# Nanobody substitutions against a Flavobacteriaceae CAP domain-containing protein

Target, a CAP domain-containing protein from Flavobacteriaceae (possibly one domain of it): MRRSLHAILWAICLFVAVSCTKEATDDSVIPVALNAVEVEQELLQIVNEHRISLGSEPLQFNALAYDYANLHNDYMIAKGTISHDNFSSRASKIAAETDAKEIAENVAMDYPDAFEAFQGWLESPNHKGTMEADYTNTAISVKKSTDGTLFYTQIFFK

Starting nanobody, numbered sequentially along the chain: QVQLVESGGGLVQAGGSLRLSCAASRSLKNAIENGWYRQAPGKQRELVADILDDGILNYADSVKGRFTIARDNAKNTAYLQMNSLKPEDTAVYYCNALPSPGQRKMLWGQGTQVTVSS

Structure prediction before any mutation:
């Protein structure tokens, strides 16, 4: 009886799976923030009543500006804070489609209603100046995030 | 009220040059951005060149080496020098400005037609 010892050579370590490149499940279903339409309409009324009290013309609603205001609120909600990011892009697209010569924008968040948002803008010299300036067209978007926070974007142009 | 007025457009043969001017009714030396855009019929308005508030110059790839943007604060005027013009440069050219860092506002001129014949 001969016992032959064969040395077993080292098994090659196969890297079966090193990359957990798949992070958490990609959830393509993200809740879309809902418009607070009554707040939008009330805020436009308040802004226009303020303008009329100064002897200015009321601003006219514009549906294109409303689309861009909605998109910007979606951006800010996803970001979790107010921002003027991408303003040059929004303004250039509005100008191209409307031939507007001047575009401006006010943003806010975390006001419970239209009156308090208006007062917040009125107390800010730059936002006040924009609401009172010689514009002809506007749109106001107000969207509620999943935690109930209201986000506000008003676009102005002439 | 600040107004921007473009001038210097016109008809030119391919390979020619034009200089566009954008005159402001008041100083733009504190502007955070000055730019030139163009819009061909049925197309979106596109950036051609700009000067950012840090002095960085940007050009569209299609105009690099042919176009030069400059600003003359003493004259309240921005310029676009356009050399080696091509038929695809045909558009209405618009100047713009973002006049202040404290206010999110953009101003536009009325536009000037540039037509490049082949």

All structures and binding changes described here were computed, and none was measured in the laboratory.

## Design 1: p.Met106Ile

The CDR3 substitution p.Met106Ile reduced predicted binding. Methionine had rested against Phe87, Ser88 and Ala91 on a target helix, while its backbone hydrogen-bonded to Ile103 on a target strand. The variant could not be placed reliably, perhaps because branched isoleucine lacks methionine's reach and flexibility.

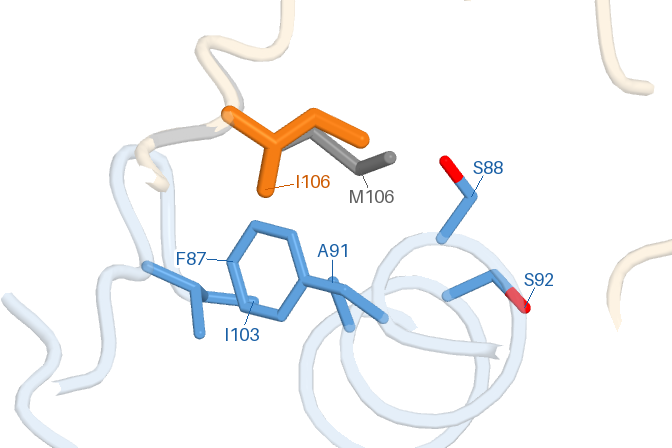
p.Met106Ile near target Phe87, Ser88, Ala91, Ser92 and Ile103, with the old side chain gray, the new one orange and target residues blue. Only one of the repeated predictions is pictured each time, with dashes for its possible hydrogen bonds; the text follows the consensus of the predictions, so the two can differ.

## Design 2: p.Glu33Asp

In CDR1, p.Glu33Asp was predicted to be harmful. Glutamate had only grazed target Ser88, yet shortening it left the binding mode uncertain. So faint a contact hardly explains the loss.

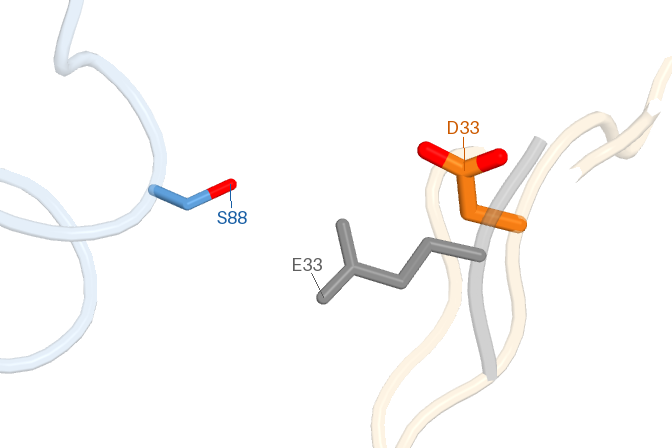
p.Glu33Asp beside target Ser88.

## Design 3: p.Arg104Ser

With p.Arg104Ser in CDR3, the nanobody came out behind in the prediction. Arginine had lain against target His84 and Phe87, its backbone paired with that of target Glu105. No dependable complex emerged with serine, which is probably too small to cover those rings.

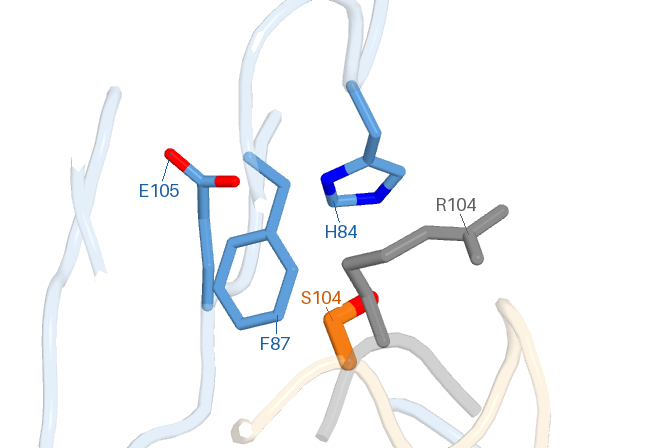
p.Arg104Ser laid onto the earlier design's pose, with target His84, Phe87 and Glu105.

## Design 4: p.Arg104Tyr

Predicted binding was greatly improved by p.Arg104Tyr. Tyrosine kept arginine's contacts with target His84 and Phe87 and the backbone bond to target Glu105, while the nanobody's framework Gln39 gained contact with target Ala96. A flat, rigid ring plausibly suits this aromatic patch better than a flexible, charged chain. This design became the parent sequence.

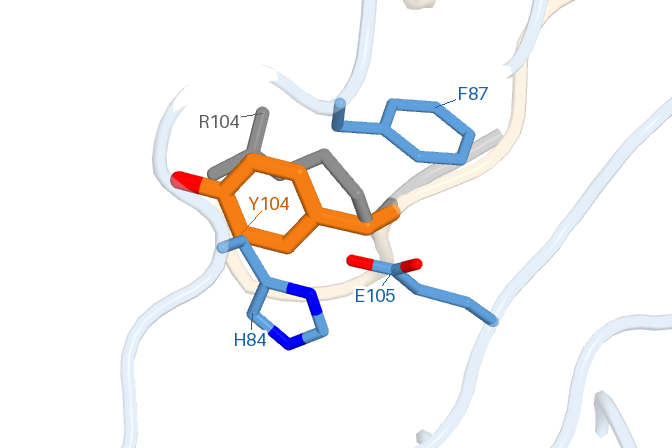
p.Arg104Tyr with target His84, Phe87 and Glu105.

## Design 5: p.Gln103Ser

p.Gln103Ser made a much poorer predicted binder. This CDR3 glutamine had leaned on Asn126 and hydrogen-bonded to Thr130, both helical residues of the target. Serine gave no trustworthy placement, suggesting that its short side chain could not span the same distance.

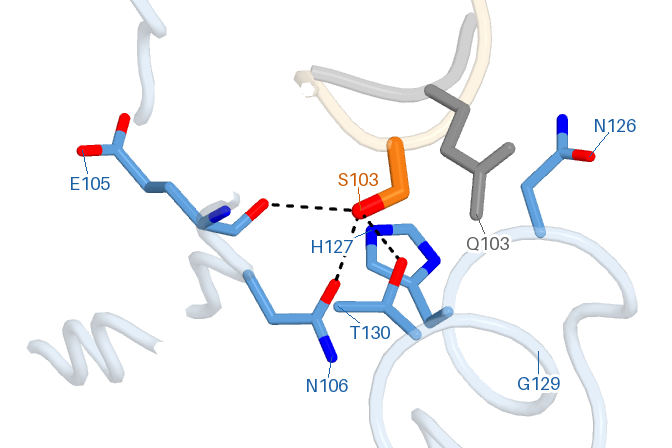
p.Gln103Ser among target Glu105, Asn106, Asn126, His127, Gly129 and Thr130.

## Design 6: p.Pro101Tyr

The CDR3 substitution p.Pro101Tyr came out behind in the prediction. Proline had brushed target Asn126, whereas tyrosine found no lasting partner, and the contact between nanobody Gln39 and target Ala96 disappeared. Proline may matter mainly for shaping the loop.

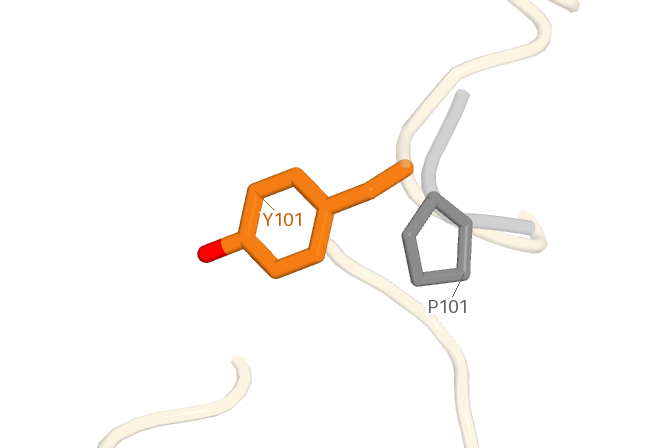
p.Pro101Tyr, with no target residue close enough to draw.

## Design 7: p.Glu33Asp

On the Tyr104 parent sequence, p.Glu33Asp reduced predicted binding. Here glutamate had hydrogen-bonded to target Ser88. Aspartate, one carbon shorter, apparently fell short and made no persistent contact, and nanobody Gln39 also lost touch with target Ala96.

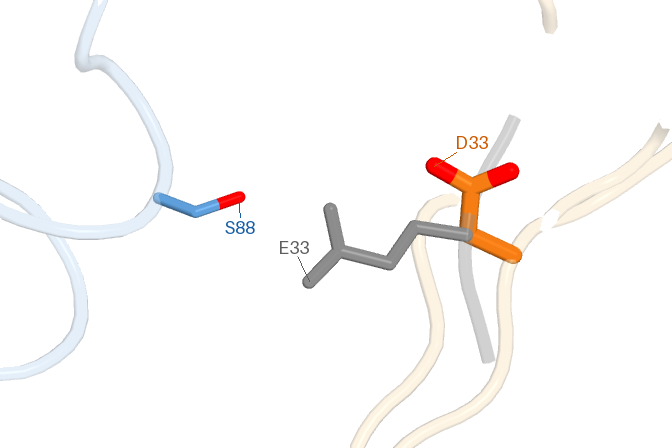
p.Glu33Asp near target Ser88.

## Design 8: p.Lys105Asn

Predicted binding was essentially unchanged by p.Lys105Asn in CDR3. Lysine had lain across Glu102 and Ala104 of the target strand, forming a salt bridge with the glutamate. Asparagine kept only the Ala104 contact, so the salt bridge seems to have contributed little, as is common for exposed charge pairs. The parent sequence retained lysine.

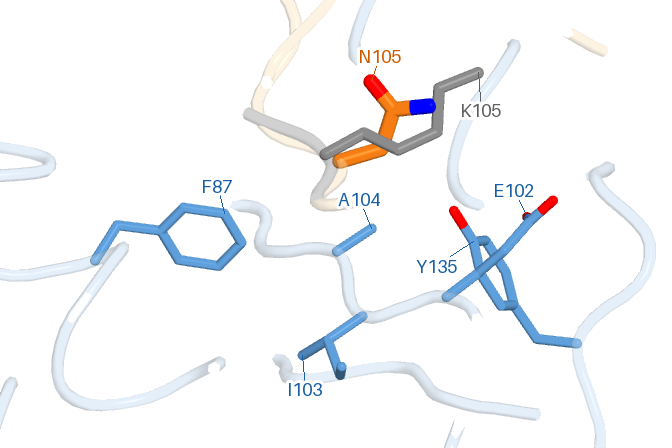
p.Lys105Asn with target Phe87, Glu102, Ile103, Ala104 and Tyr135.

## Design 9: p.Lys105Ile

p.Lys105Ile came out far ahead in the prediction. Isoleucine gave up the salt bridge but still touched target Glu102 and Ala104, and nanobody Gln103 gained a hydrogen bond to the backbone of target Asn126. Being nonpolar and β-branched, isoleucine may both cover this surface and favor the extended backbone needed for strand pairing. The new parent sequence carried Tyr104 and Ile105.

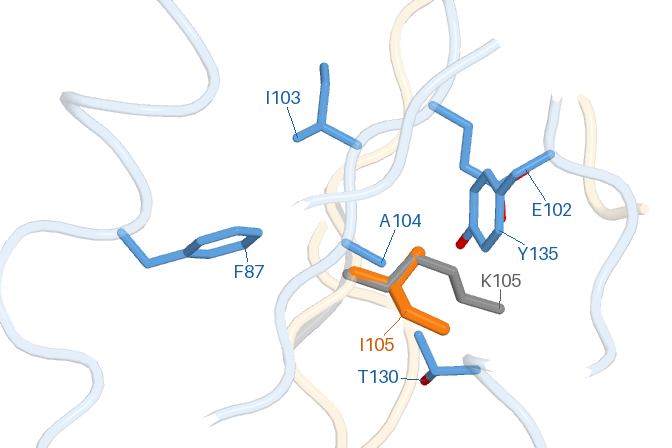
p.Lys105Ile with target Phe87, Glu102, Ile103, Ala104, Thr130 and Tyr135.

## Design 10: p.Gln103Ser

In this background, p.Gln103Ser was predicted to be very harmful. Glutamine had nestled against target Asn126 and bonded to its backbone. Serine still hydrogen-bonded to that residue but lost the close fit and the bond to its backbone, so a polar group alone appears insufficient.

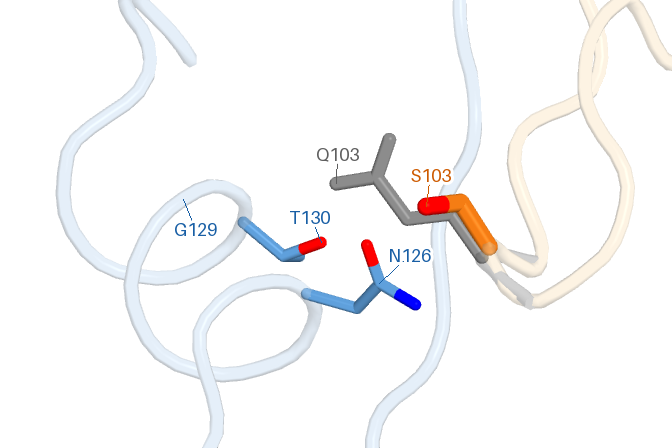
p.Gln103Ser near target Asn126, Gly129 and Thr130.

## Design 11: p.Gly102Asp

The CDR3 substitution p.Gly102Asp was harmless in the prediction, though it brought no gain. Both residues hydrogen-bonded to target Asn126 through their own backbone, which may explain why adding a side chain mattered little. Glycine stayed in the parent sequence.

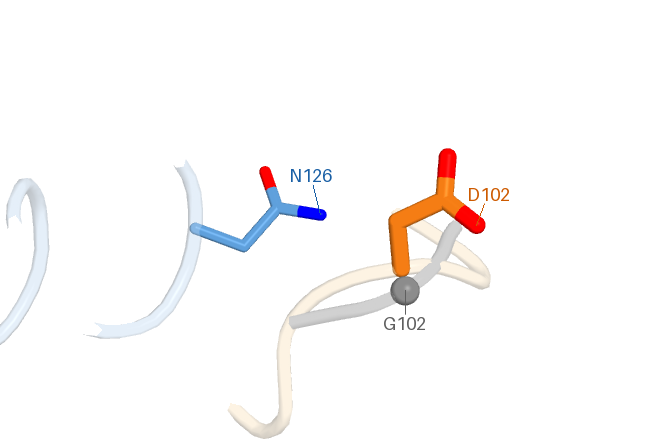
p.Gly102Asp beside target Asn126.

## Design 12: p.Ala31Leu

A poorer predicted binder resulted from p.Ala31Leu in CDR1. Neither alanine nor leucine touched the target consistently, so the contacts leave this result unexplained.

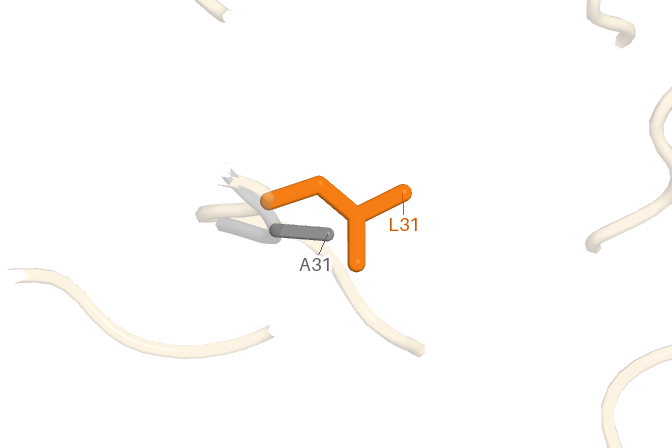
p.Ala31Leu, with no target residue within drawing range.

## Design 13: p.Glu33Asp

Added to Tyr104 and Ile105, p.Glu33Asp came out behind in the prediction. Glutamate and aspartate both merely skimmed target Ser88. The preference for glutamate had now held in three backgrounds, although the contacts here did not reveal why.

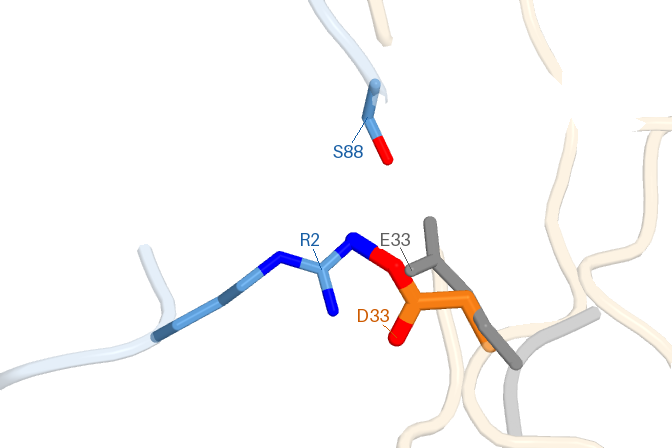
p.Glu33Asp with target Arg2 and Ser88.

## Design 14: p.Leu107Pro

p.Leu107Pro sharply reduced predicted binding. This CDR3 leucine had rested on target Glu102, between nanobody Met106 and Trp108, both of which made backbone bonds to the target strand. With proline the complex could not be modelled with confidence. Its ring restricts the backbone and removes an amide hydrogen, which probably disturbed the strand pairing.

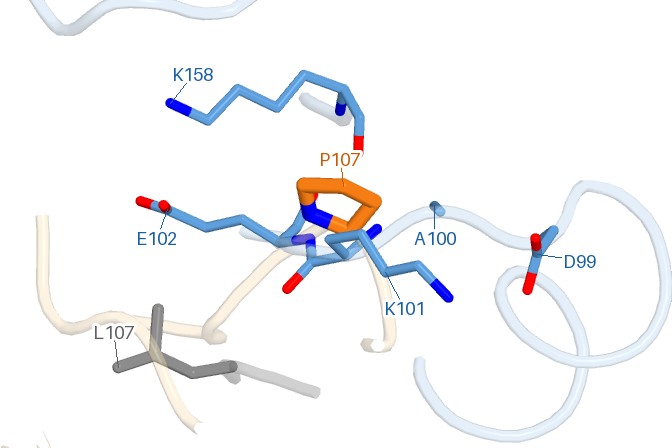
p.Leu107Pro laid onto the earlier design's pose, with target Asp99, Ala100, Lys101, Glu102 and Lys158.

## Design 15: p.Gln103Thr

p.Gln103Thr was predicted to be harmful. Like serine, threonine hydrogen-bonded to target Asn126 without reproducing glutamine's snug contact or its bond to that residue's backbone. The loss was smaller than with serine, but both short residues pointed to a need for glutamine's length.

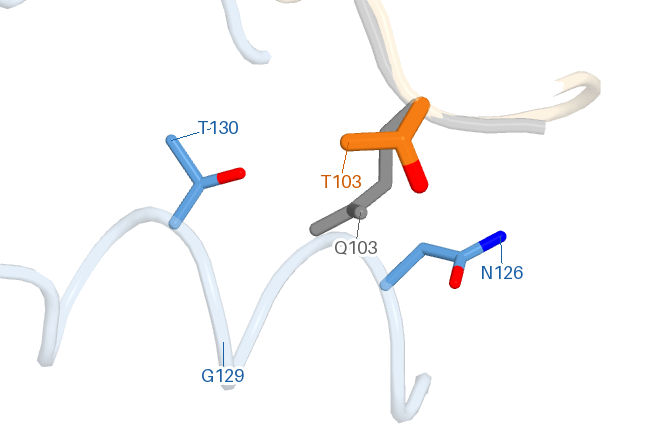
p.Gln103Thr near target Asn126, Gly129 and Thr130.

## Design 16: p.Tyr104Asn

With p.Tyr104Asn, the design fell far behind in the prediction. Asparagine preserved the contacts with target His84 and Phe87 and the backbone bond to target Glu105, and even added a hydrogen bond to His84. That bond evidently did not make up for the ring, suggesting that a broad surface matters most here.

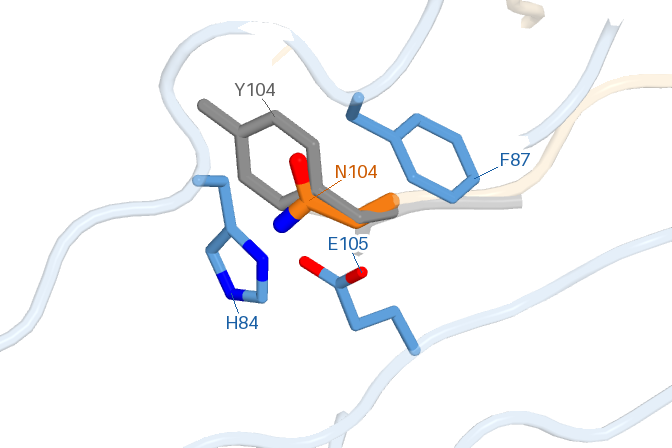
p.Tyr104Asn with target His84, Phe87 and Glu105.

## Design 17: p.Ile105Leu

Predicted binding was reduced by p.Ile105Leu. Leucine kept the contact with target Ala104 but not Glu102, and nanobody Gln103 lost its bond to the backbone of target Asn126. Since the two residues are isomers, isoleucine's advantage probably lay in its shape as well as its nonpolar character.

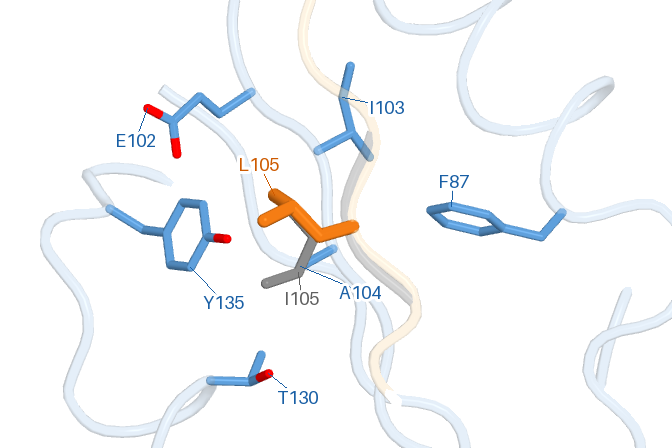
p.Ile105Leu with target Phe87, Glu102, Ile103, Ala104, Thr130 and Tyr135.

## Design 18: p.Glu33Leu

p.Glu33Leu gave a far poorer predicted binder. Glutamate's glancing contact with target Ser88 vanished, as did the bond from nanobody Gln103 to the backbone of target Asn126. With aspartate also disfavored, both length and polarity may matter, perhaps indirectly through the positioning of CDR3.

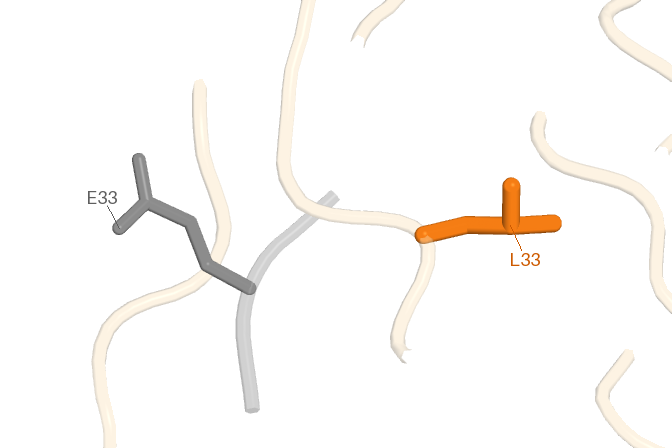
p.Glu33Leu with the old binder laid onto the new pose and no target residue close enough to draw.

## The final design and what the target wants

The best sequence was design 9, carrying p.Arg104Tyr + p.Lys105Ile. It was a far better predicted binder than the starting nanobody, and its interface was modelled with confidence.

Final sequence: QVQLVESGGGLVQAGGSLRLSCAASRSLKNAIENGWYRQAPGKQRELVADILDDGILNYADSVKGRFTIARDNAKNTAYLQMNSLKPEDTAVYYCNALPSPGQYIMLWGQGTQVTVSS

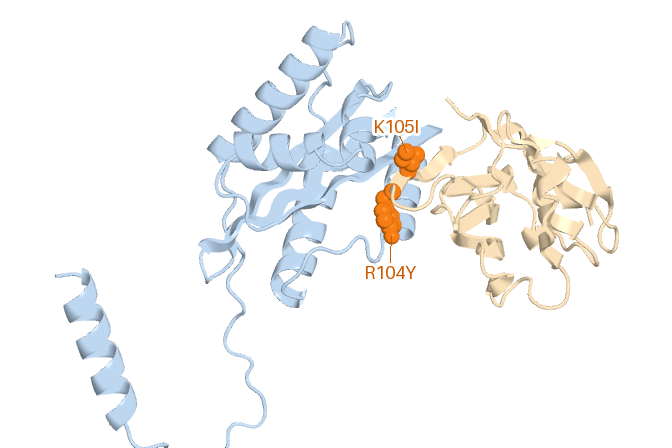
The final complex, with the target pale blue, the nanobody pale orange and the side chains that differ from the start as orange spheres.

The predictions favor an extended CDR3 running along the target strand, with the backbones of nanobody Tyr104, Met106 and Trp108 bonded to target Glu105, Ile103 and Lys101, respectively. Framework Tyr37, Gln39, Arg45 and Trp108 cover the target helix at Ser92, Ala95 and Ala96, although these positions were never varied.

Among the nanobody side chains tried, the predictions favor an aromatic ring at 104 against target His84 and Phe87, and isoleucine at 105 over target Glu102 and Ala104, where a salt bridge appears dispensable. They also favor a long, polar glutamine at 103 reaching target Asn126, and flexible methionine at 106 against the target helix. Position 102 tolerates either glycine or aspartate.

The substitutions to avoid, by these predictions, are small polar residues at 103 or 104, leucine at 105, isoleucine at 106 and proline at 107. Nanobody Ala31, Glu33 and Pro101 are best retained too, since every replacement tried lowered predicted binding despite their sparse or absent contact with the target.